# Fitting a helical minibinder to a bacterial transcriptional regulator

A lone histidine stands among the leucines of the binding site on this transcriptional regulator from Demequina lutea, offering a ring that can both pack and hydrogen-bond. The rest of the site is largely helical and mixes nonpolar side chains with charged ones.

The target, possibly one domain of the protein: MGILTVTHQARRADFTYLRDALGLTAGNLSQHLTVLEDAGLITVEKGYEGKRARTWVQLTRDGKQALRDEIATLKSLIGTIDGA

The starting design, a 92-residue minibinder: SNKIQEALIILAIIYLIESKEDNEVVKDIKEEMKKTKDPKEFLAALEKISKKHDPNDEEKEFLEVLIVIVKLFESNGLSDELLKKIFKFIIS

Backbone model:
Amino acid sequence: MGILTVTHQARRADFTYLRDALGLTAGNLSQHLTVLEDAGLITVEKGYEGKRARTWVQLTRDGKQALRDEIATLKSLIGTIDGA
Amino acid sequence: SNKIQEALIILAIIYLIESKEDNEVVKDIKEEMKKTKDPKEFLAALEKISKKHDPNDEEKEFLEVLIVIVKLFESNGLSDELLKKIFKFIIS
């Protein structure tokens, strides 16, 4: 079998980048991530980039589907609001 | 409702970071983000980019998520500063 190797590596969201982008406190962001993780929508992984400790956050399959479903709902609501 | 919107925005940002590819669509998005100063101008640019590239299914989904998030920011009067912070991760 020719290996269907996708050299594309998925980028991962870093906790610090999310905190800074959203303007949230670490505690507030952590609360959101705990709820999302408990719901099975993300995974949280601890690791390192070099010697720097990093916390990575990734969507699960359920998380991607939940996002798609919510986007579809919001498109309907936004269209209704704009039309009114 | 603010908590629901924050959770959605978090999921959307994670999605955009994970799905970003260095392709011509994303390259054009980066260039337009540097030029535009308000959400309405950015939304118009995103629509032109979509038409210009005839994007594949993955590129369409990326644009769709991005457009919805920008529309939510515009509709709720959220600051351009927050929008620019979010897109900083897309550029990098």
């Amino acid at each position: 079998m020719g290996i269907l190797t996708v050299t594309h590596q998925a980028r991962r969201a870093d906790f610090t980048y999310l905190r800074d982008a959203l303007g949230l406190t670490a505690g507030n962001l952590s609360q959101h991530l705990t709820v999302l993780e408990d719901a099975g929508l993300i995974t949280v992984e601890k690791g390192y980039e070099g010697k720097r400790a990093r916390t990575w956050v990734q969507l699960t399959r359920d998380g991607k589907q939940a996002l798609r479903d919510e986007i579809a709902t919001l498109k309907s609501l936004i269209g209704t609001i704009d039309g009114a | 409702s603010n908590k629901i919107q924050e959770a959605l925005i978090i999921l959307a940002i994670i999605y955009l970071i994970e799905s970003k590819e260095d392709n011509e669509v994303v390259k054009d998005i980066k260039e337009e983000m540097k030029k535009t100063k308000d959400p309405k101008e950015f939304l118009a640019a995103l629509e032109k980019i979509s038409k210009k590239h005839d994007p594949n299914d993955e590129e369409k989904e990326f644009l769709e998520v991005l457009i919805v998030i920008v529309k939510l920011f515009e509709s709720n009067g959220l600051s351009d500063e927050l929008l620019k912070k979010i897109f900083k991760f897309i550029i990098s």

All structures and outcomes here come from computational prediction, and none has been tested in the laboratory.

The binder's first helix lies across that histidine, His32, and a nonpolar target surface that includes Leu18, Leu22, Leu36 and Leu59. Its fourth helix follows the target from Arg68 to Ile78, and its fifth sits by target Tyr17 and Ala21. Each candidate makes two edits to the working design, the best one so far, and is compared with it.

## The first helix and its surroundings

The first candidate combines L11W and S92Y. Binder Leu11, in the first helix, nestles among target Leu36, Leu41 and Leu59, while Ser92, at the binder's tail, hydrogen-bonds to target Arg11. The candidate is a far poorer predicted binder and is dropped. It cannot be placed reliably on the target, so its contacts are unknown. Tryptophan may be too large for a space lined by leucines, though the tail edit could contribute.

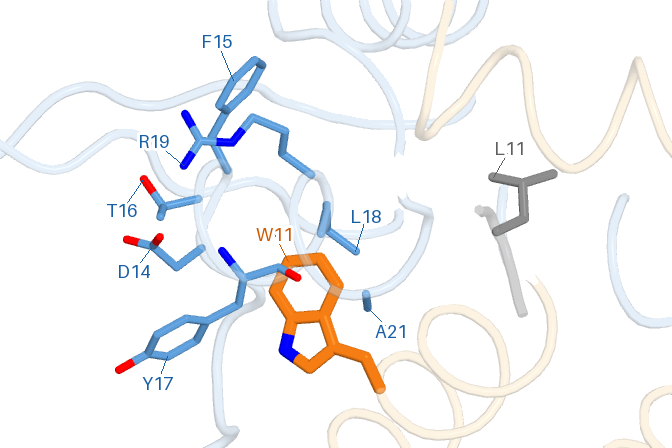
L11W is laid onto the earlier design's pose near target Phe15, Tyr17 and Leu18, with the old side chain gray, the new one orange and target residues blue. These views use one predicted model apiece and draw its polar contacts as dashes; a bond that most other predictions lack is treated as absent in the text.

Next, L11Y alters the same leucine, and V68Q replaces a fourth-helix valine that rests against target Ile71 and Leu74. This pair ranks far lower too, again without a trustworthy bound structure. Both edits bring polar groups to nonpolar surfaces, where burial is probably costly. Both rings tried at binder position 11 could also crowd the site, but neither is tested alone.

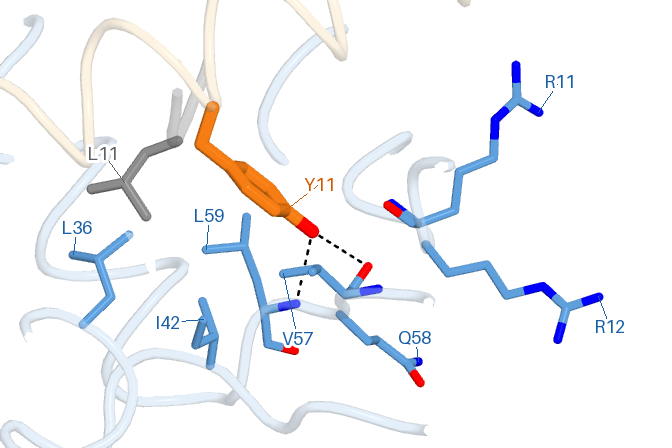
L11Y is shown with target Leu36, Ile42, Val57 and Leu59.

E18A shortens a first-helix glutamate that lies against target Gln58 and hydrogen-bonds to the backbone of target Leu59. Its partner, K71I, replaces a fourth-helix lysine touching target Ile78. Predicted binding is about the same, so the working design stays. Binder Ala18 gives up the glutamate's contacts and only grazes target Arg11, while the new isoleucine still meets target Ile78. The hydrogen bond seems dispensable, unless the isoleucine compensates for it.

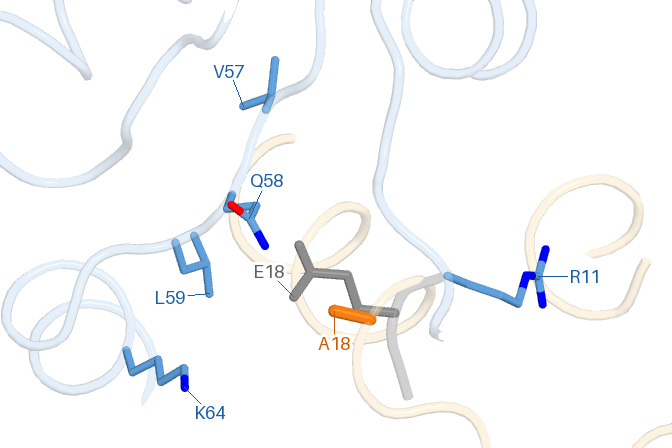
E18A appears beside target Arg11, Gln58 and Leu59.

## The rim around target Arg11 and Tyr17

Q5A changes a first-helix glutamine with no lasting target contact, and S92N changes the serine bonded to target Arg11. The candidate ranks about level and is not adopted. Neither new residue holds on to the target, which suggests that the tail's hydrogen bond is worth little, as is common where water can replace a partner.

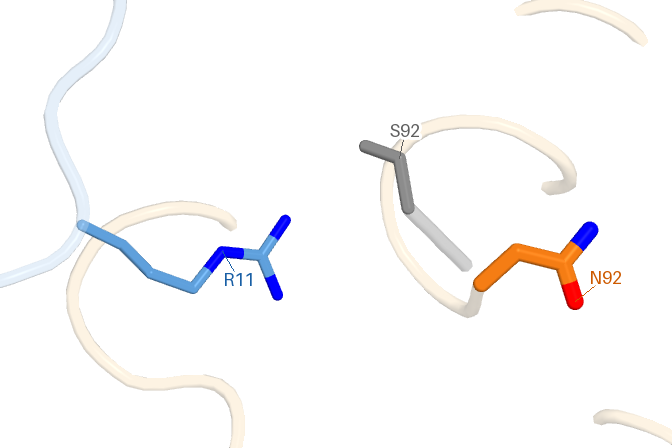
S92N is drawn with target Arg11.

F89L comes with S92A, another edit of that serine. Binder Phe89, in the fifth helix, lies against target Tyr17, Asp20 and Ala21 and has a backbone hydrogen bond to target Arg11. The pair is computed to be roughly neutral and is left behind. Binder Leu89 keeps only the contacts with Tyr17 and Ala21, and Ala92 just brushes target Arg11. A smaller nonpolar side chain apparently suffices at position 89.

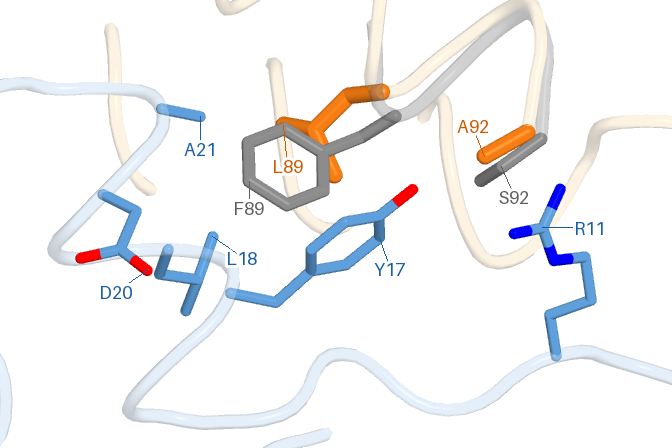
F89L and S92A are shown with target Arg11, Tyr17, Asp20 and Ala21.

E18W and F89I revisit the glutamate beside target Gln58 and Leu59 and the phenylalanine beside target Tyr17. Together they are predicted to impair binding severely. Binder Trp18 touches target Gln58 and makes a backbone hydrogen bond to target Arg11, but the bond to Leu59 is gone. Binder Ile89 meets the same residues as leucine does there. Farther away, binder Ile10 and Leu11 lose target Leu36, binder Ile14 loses target Ala13, and Leu11 gains target Leu67. The first helix seems to shift, perhaps because of tryptophan's bulk or isoleucine's branching near the backbone.

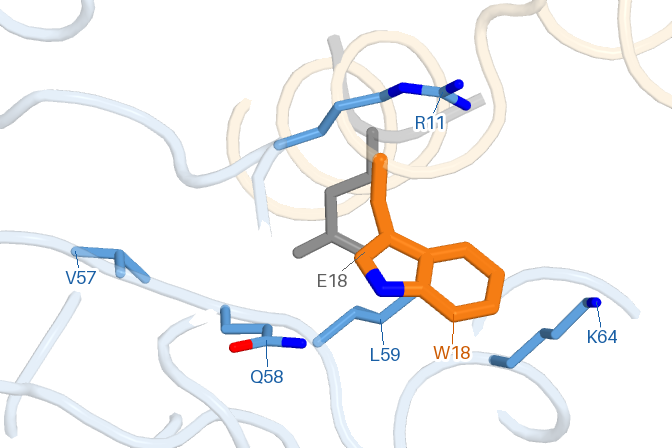
E18W is pictured among target Arg11, Gln58, Leu59 and Lys64.

## The central face and its charged borders

K3R alters a first-helix lysine that skims target His32, while E61L removes a fourth-helix glutamate's salt bridge to target Arg68. The ranking hardly moves, and the starting design remains the working design. Binder Arg3 settles against target His32, and Leu61 lies along target Lys64 and Arg68. Binder Glu58 gains a salt bridge to target Lys64 and binder Val65 reaches target Ile71, while binder Phe89 loses target Ala21. Gains and losses plausibly cancel, since the long carbon stems of lysine and arginine can accommodate a nonpolar neighbor.

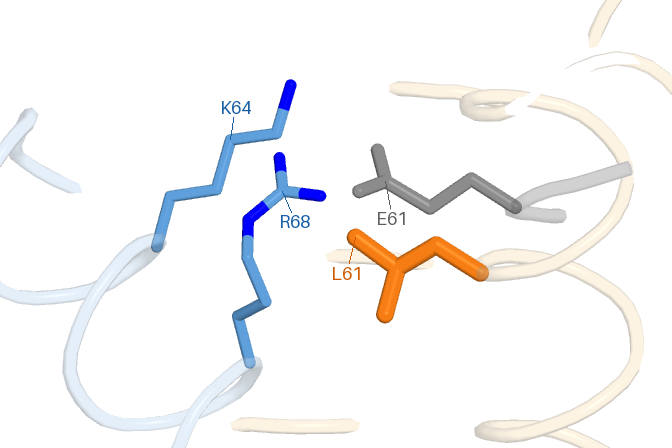
E61L is shown with target Lys64 and Arg68.

I10S is paired with K85L. Binder Ile10 sits among target Leu22, His32 and Leu36, whereas Lys85, in the binder's fifth helix, only grazes target Asp20 and Ala21. The result is computed to be highly unfavorable, and no dependable binding arrangement emerges. A small polar serine would leave a gap in the nonpolar center, making it the likelier cause, although the edits are not separated.

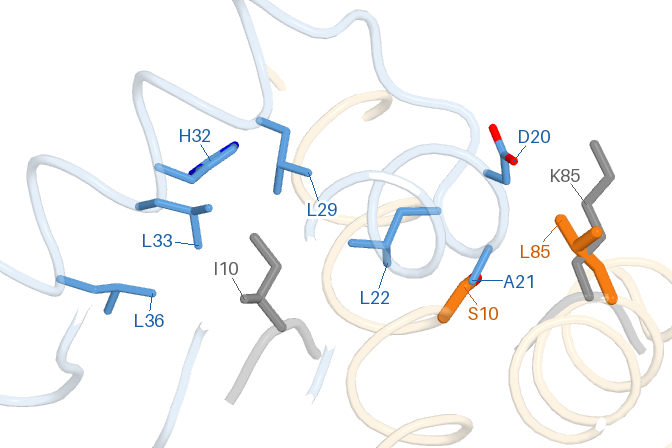
I10S and K85L are laid onto the earlier design's pose with target Asp20, Ala21, Leu22, His32 and Leu36.

D22E, in a binder loop, and K48E, in the third helix, change residues without persistent target contacts. Predicted binding is essentially unchanged, and neither edit is kept. Neither glutamate engages the target, which probably explains why even a charge reversal passes unnoticed.

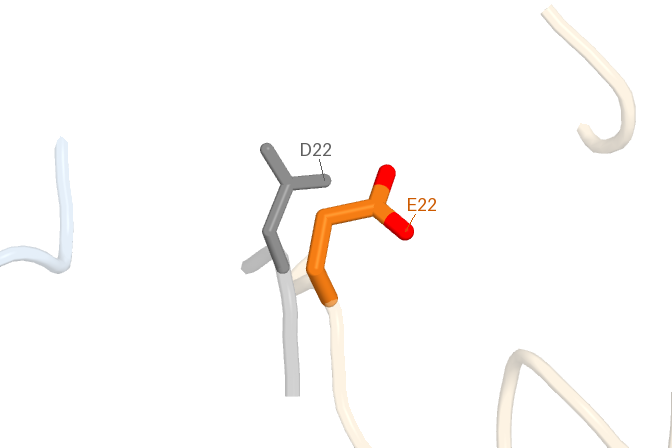
D22E is shown with no target residue close enough to draw.

L8Y and I17D both fall in the first helix, where Leu8 contacts target Glu70 and Leu74, and Ile17 contacts target Arg11 and Ala13. This candidate is a poorer predicted binder. Its Tyr8 keeps Glu70 but loses Leu74, its Asp17 only skims target Arg11, Arg12 and Ala13, and its Ile14 loses target Ala13. Reduced nonpolar packing is the likely cost, and placing a negative charge near arginines does not appear to repay it.

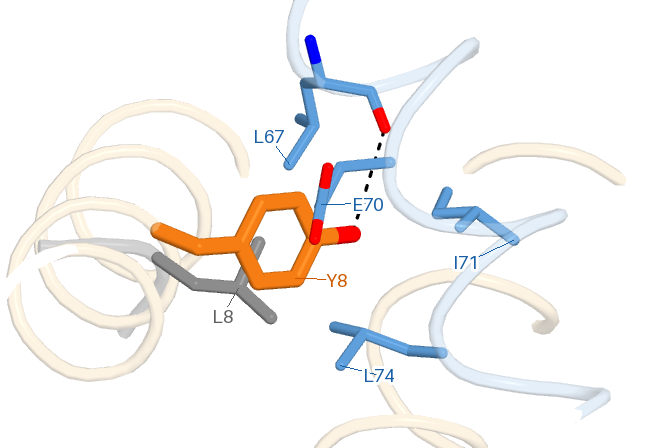
L8Y appears with target Leu67, Glu70, Ile71 and Leu74.

K3L and I90M change peripheral residues: binder Lys3 lightly touches target His32, and Ile90, in the fifth helix, lightly touches target Arg11. The candidate ranks alongside the working design, which stays. Both contacts remain faint, although binder Ile17 gains target Tyr17. These positions probably bury too little surface for the swaps to matter.

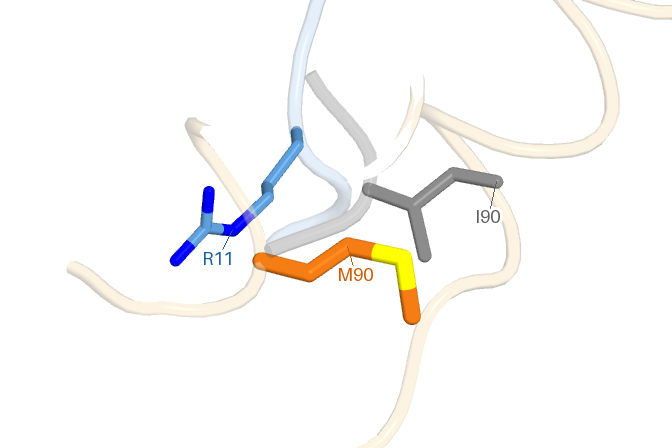
I90M is drawn beside target Arg11.

I13V and I14L exchange similar side chains in the first helix. Binder Ile13 rests on target Leu18 and Leu22, and binder Ile14 spans target Ala13, Leu18, Val57, Gln58 and Leu59. The computed effect is negligible, and the pair is not carried forward. The valine scarcely reaches its two leucines, the new leucine retains Leu18, Val57 and Leu59, and binder Ile17 loses target Ala13. This patch seems to tolerate modest changes of shape that preserve its nonpolar character.

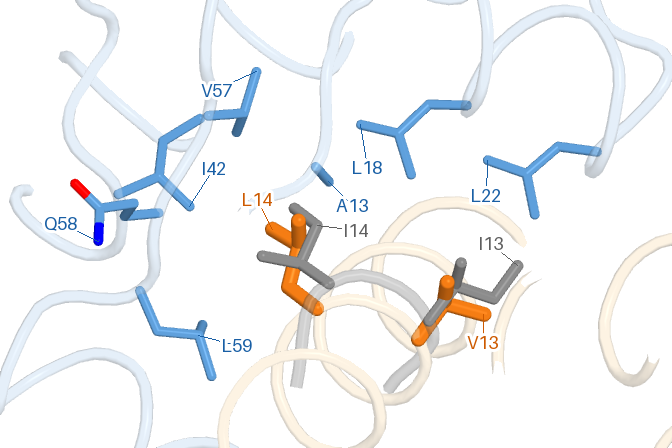
I14L and I13V are shown with target Ala13, Leu18, Leu22, Val57 and Leu59.

## The flanking fourth and fifth helices

I86T and F89Y both lie in the fifth helix, where Ile86 grazes target Ala21 and Phe89 covers target Tyr17, Asp20 and Ala21. The candidate ranks far lower, and its position on the target is too uncertain to reveal contacts. Tyrosine's added hydroxyl may fit badly, or two more polar side chains together may unsettle this flank.

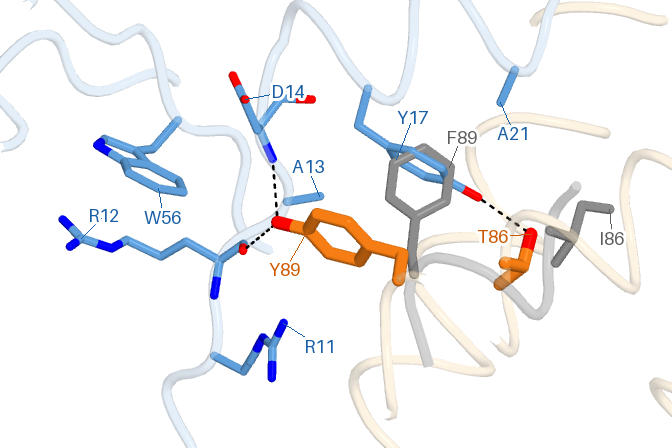
F89Y and I86T are pictured with target Arg11, Ala13, Tyr17 and Ala21.

V68I enlarges the valine against target Ile71 and Leu74, and K85N shortens the lysine at the edge of target Asp20 and Ala21. The candidate is neither a better nor a poorer predicted binder and is set aside. Binder Ile68 keeps the valine's partners, and Asn85 leans on target Ala21. Unlike the earlier glutamine, isoleucine keeps position 68 nonpolar, which probably suits this surface.

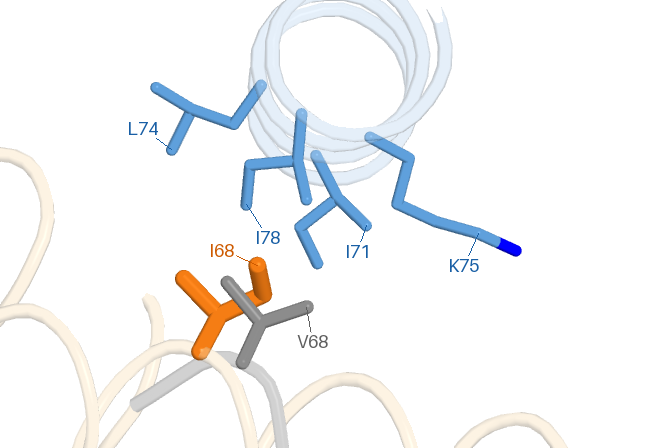
V68I is shown with target Ile71, Leu74, Lys75 and Ile78.

L82F replaces a fifth-helix leucine resting on target Leu22, and I86T again replaces the isoleucine that grazes target Ala21. The pair is predicted to improve binding, and this candidate becomes the working design. Binder Phe82 touches target Ala21 and Leu22 only lightly, but Thr86 makes a backbone hydrogen bond to target Tyr17 and another bond to the backbone of target Ala21. Binder Ile17 gains target Tyr17, while binder Phe89 loses target Ala21.

The new hydrogen bonds may anchor this flank, yet neither edit can take sole credit. Since I86T also occurs in the much lower-ranked pairing with F89Y, either tyrosine drives that loss or threonine's effect depends on its neighbors.

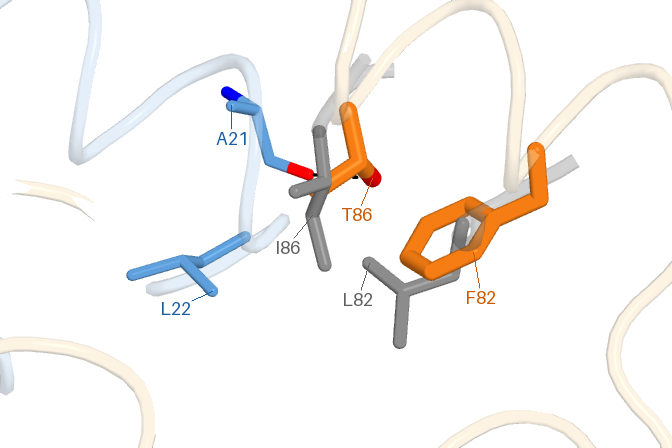
I86T and L82F appear with target Ala21 and Leu22.

## The binder's loops and the face toward target His32

L78K and S92N alter two binder loop residues, neither of which has a steady target contact in the new working design. The candidate ranks higher and becomes the working design in turn. Neither Lys78 nor Asn92 of the binder engages the target, so the contacts do not explain the gain. S92N makes no clear difference alongside Q5A, which hints at a role for the lysine, but that comparison involves a different background.

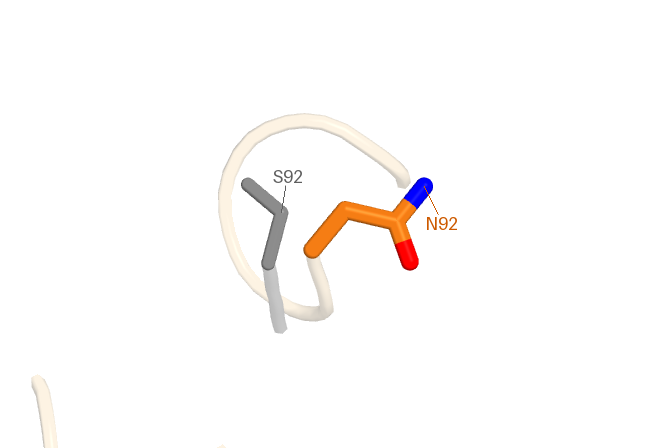
S92N is shown with no target residue near enough to draw.

E6M and Y15F return to the first helix. Binder Glu6 lies against target His32 and hydrogen-bonds to it, while binder Tyr15 contacts target Leu59 and Leu67. Predicted binding stays about the same, so neither edit is kept. Binder Met6 touches target Leu24 and His32 without the hydrogen bond, and Phe15 keeps the tyrosine's partners. Binder Ile10 trades target Leu29 for Leu22 and Leu36, and target Leu22 gains binder Ile13 while losing binder Phe82. Added packing may offset the lost bond, and the tyrosine hydroxyl appears unnecessary.

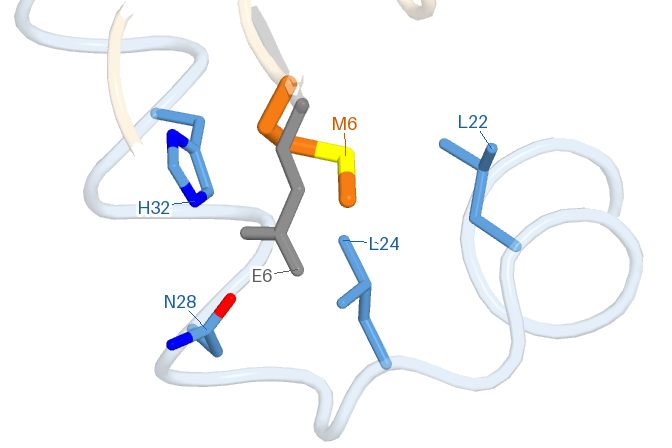
E6M is drawn with target Leu22, Leu24, Asn28 and His32.

## The interface as a whole

The best design carries L78K, L82F, I86T and S92N. It is a far better predicted binder than the starting design, and its interface is modelled with confidence.

Its sequence: SNKIQEALIILAIIYLIESKEDNEVVKDIKEEMKKTKDPKEFLAALEKISKKHDPNDEEKEFLEVLIVIVKLFESNGKSDEFLKKTFKFIIN

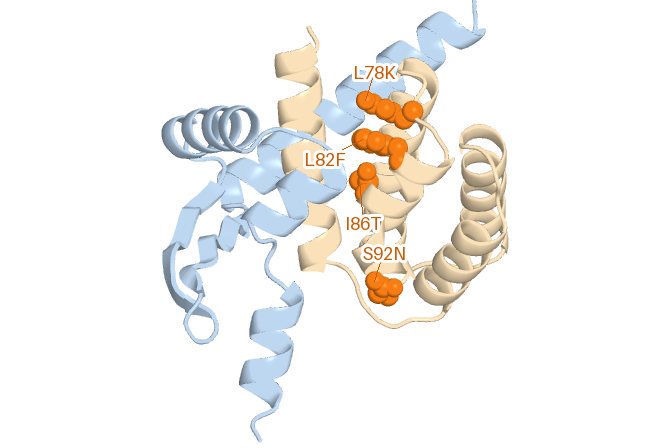
The whole final complex shows the target in pale blue and the binder in pale orange, with side chains that differ from the start as orange spheres.

The predictions favor a nonpolar first-helix face, built from binder Leu8, Ile10, Leu11, Ile13, Ile14 and Ile17, against the target's leucine-rich surface. Similar aliphatic residues are accepted at positions 13 and 14, and either tyrosine or phenylalanine serves at 15. Glutamate or methionine at position 6 can meet target His32. On the fourth helix, valine or isoleucine at 68 suits target Ile71 and Leu74. Binder Glu61 and Glu64 form salt bridges to target Arg68 and Lys75, though the first appears replaceable and the second is untested.

On the fifth helix, the predictions favor Phe82 together with Thr86, which hydrogen-bonds to target Tyr17 and Ala21, and they accept phenylalanine or leucine at 89. The binder loop pair Lys78 and Asn92 is also favored, without an evident interface role.

Because all edits come in pairs, the warnings are tentative. The predictions disfavor candidates with large rings at binder positions 8, 11 or 18, polar or charged side chains at 10, 17 or 68, and tyrosine or isoleucine at 89. Overall, they favor preserving the size and nonpolar character of the central side chains while varying the flanks.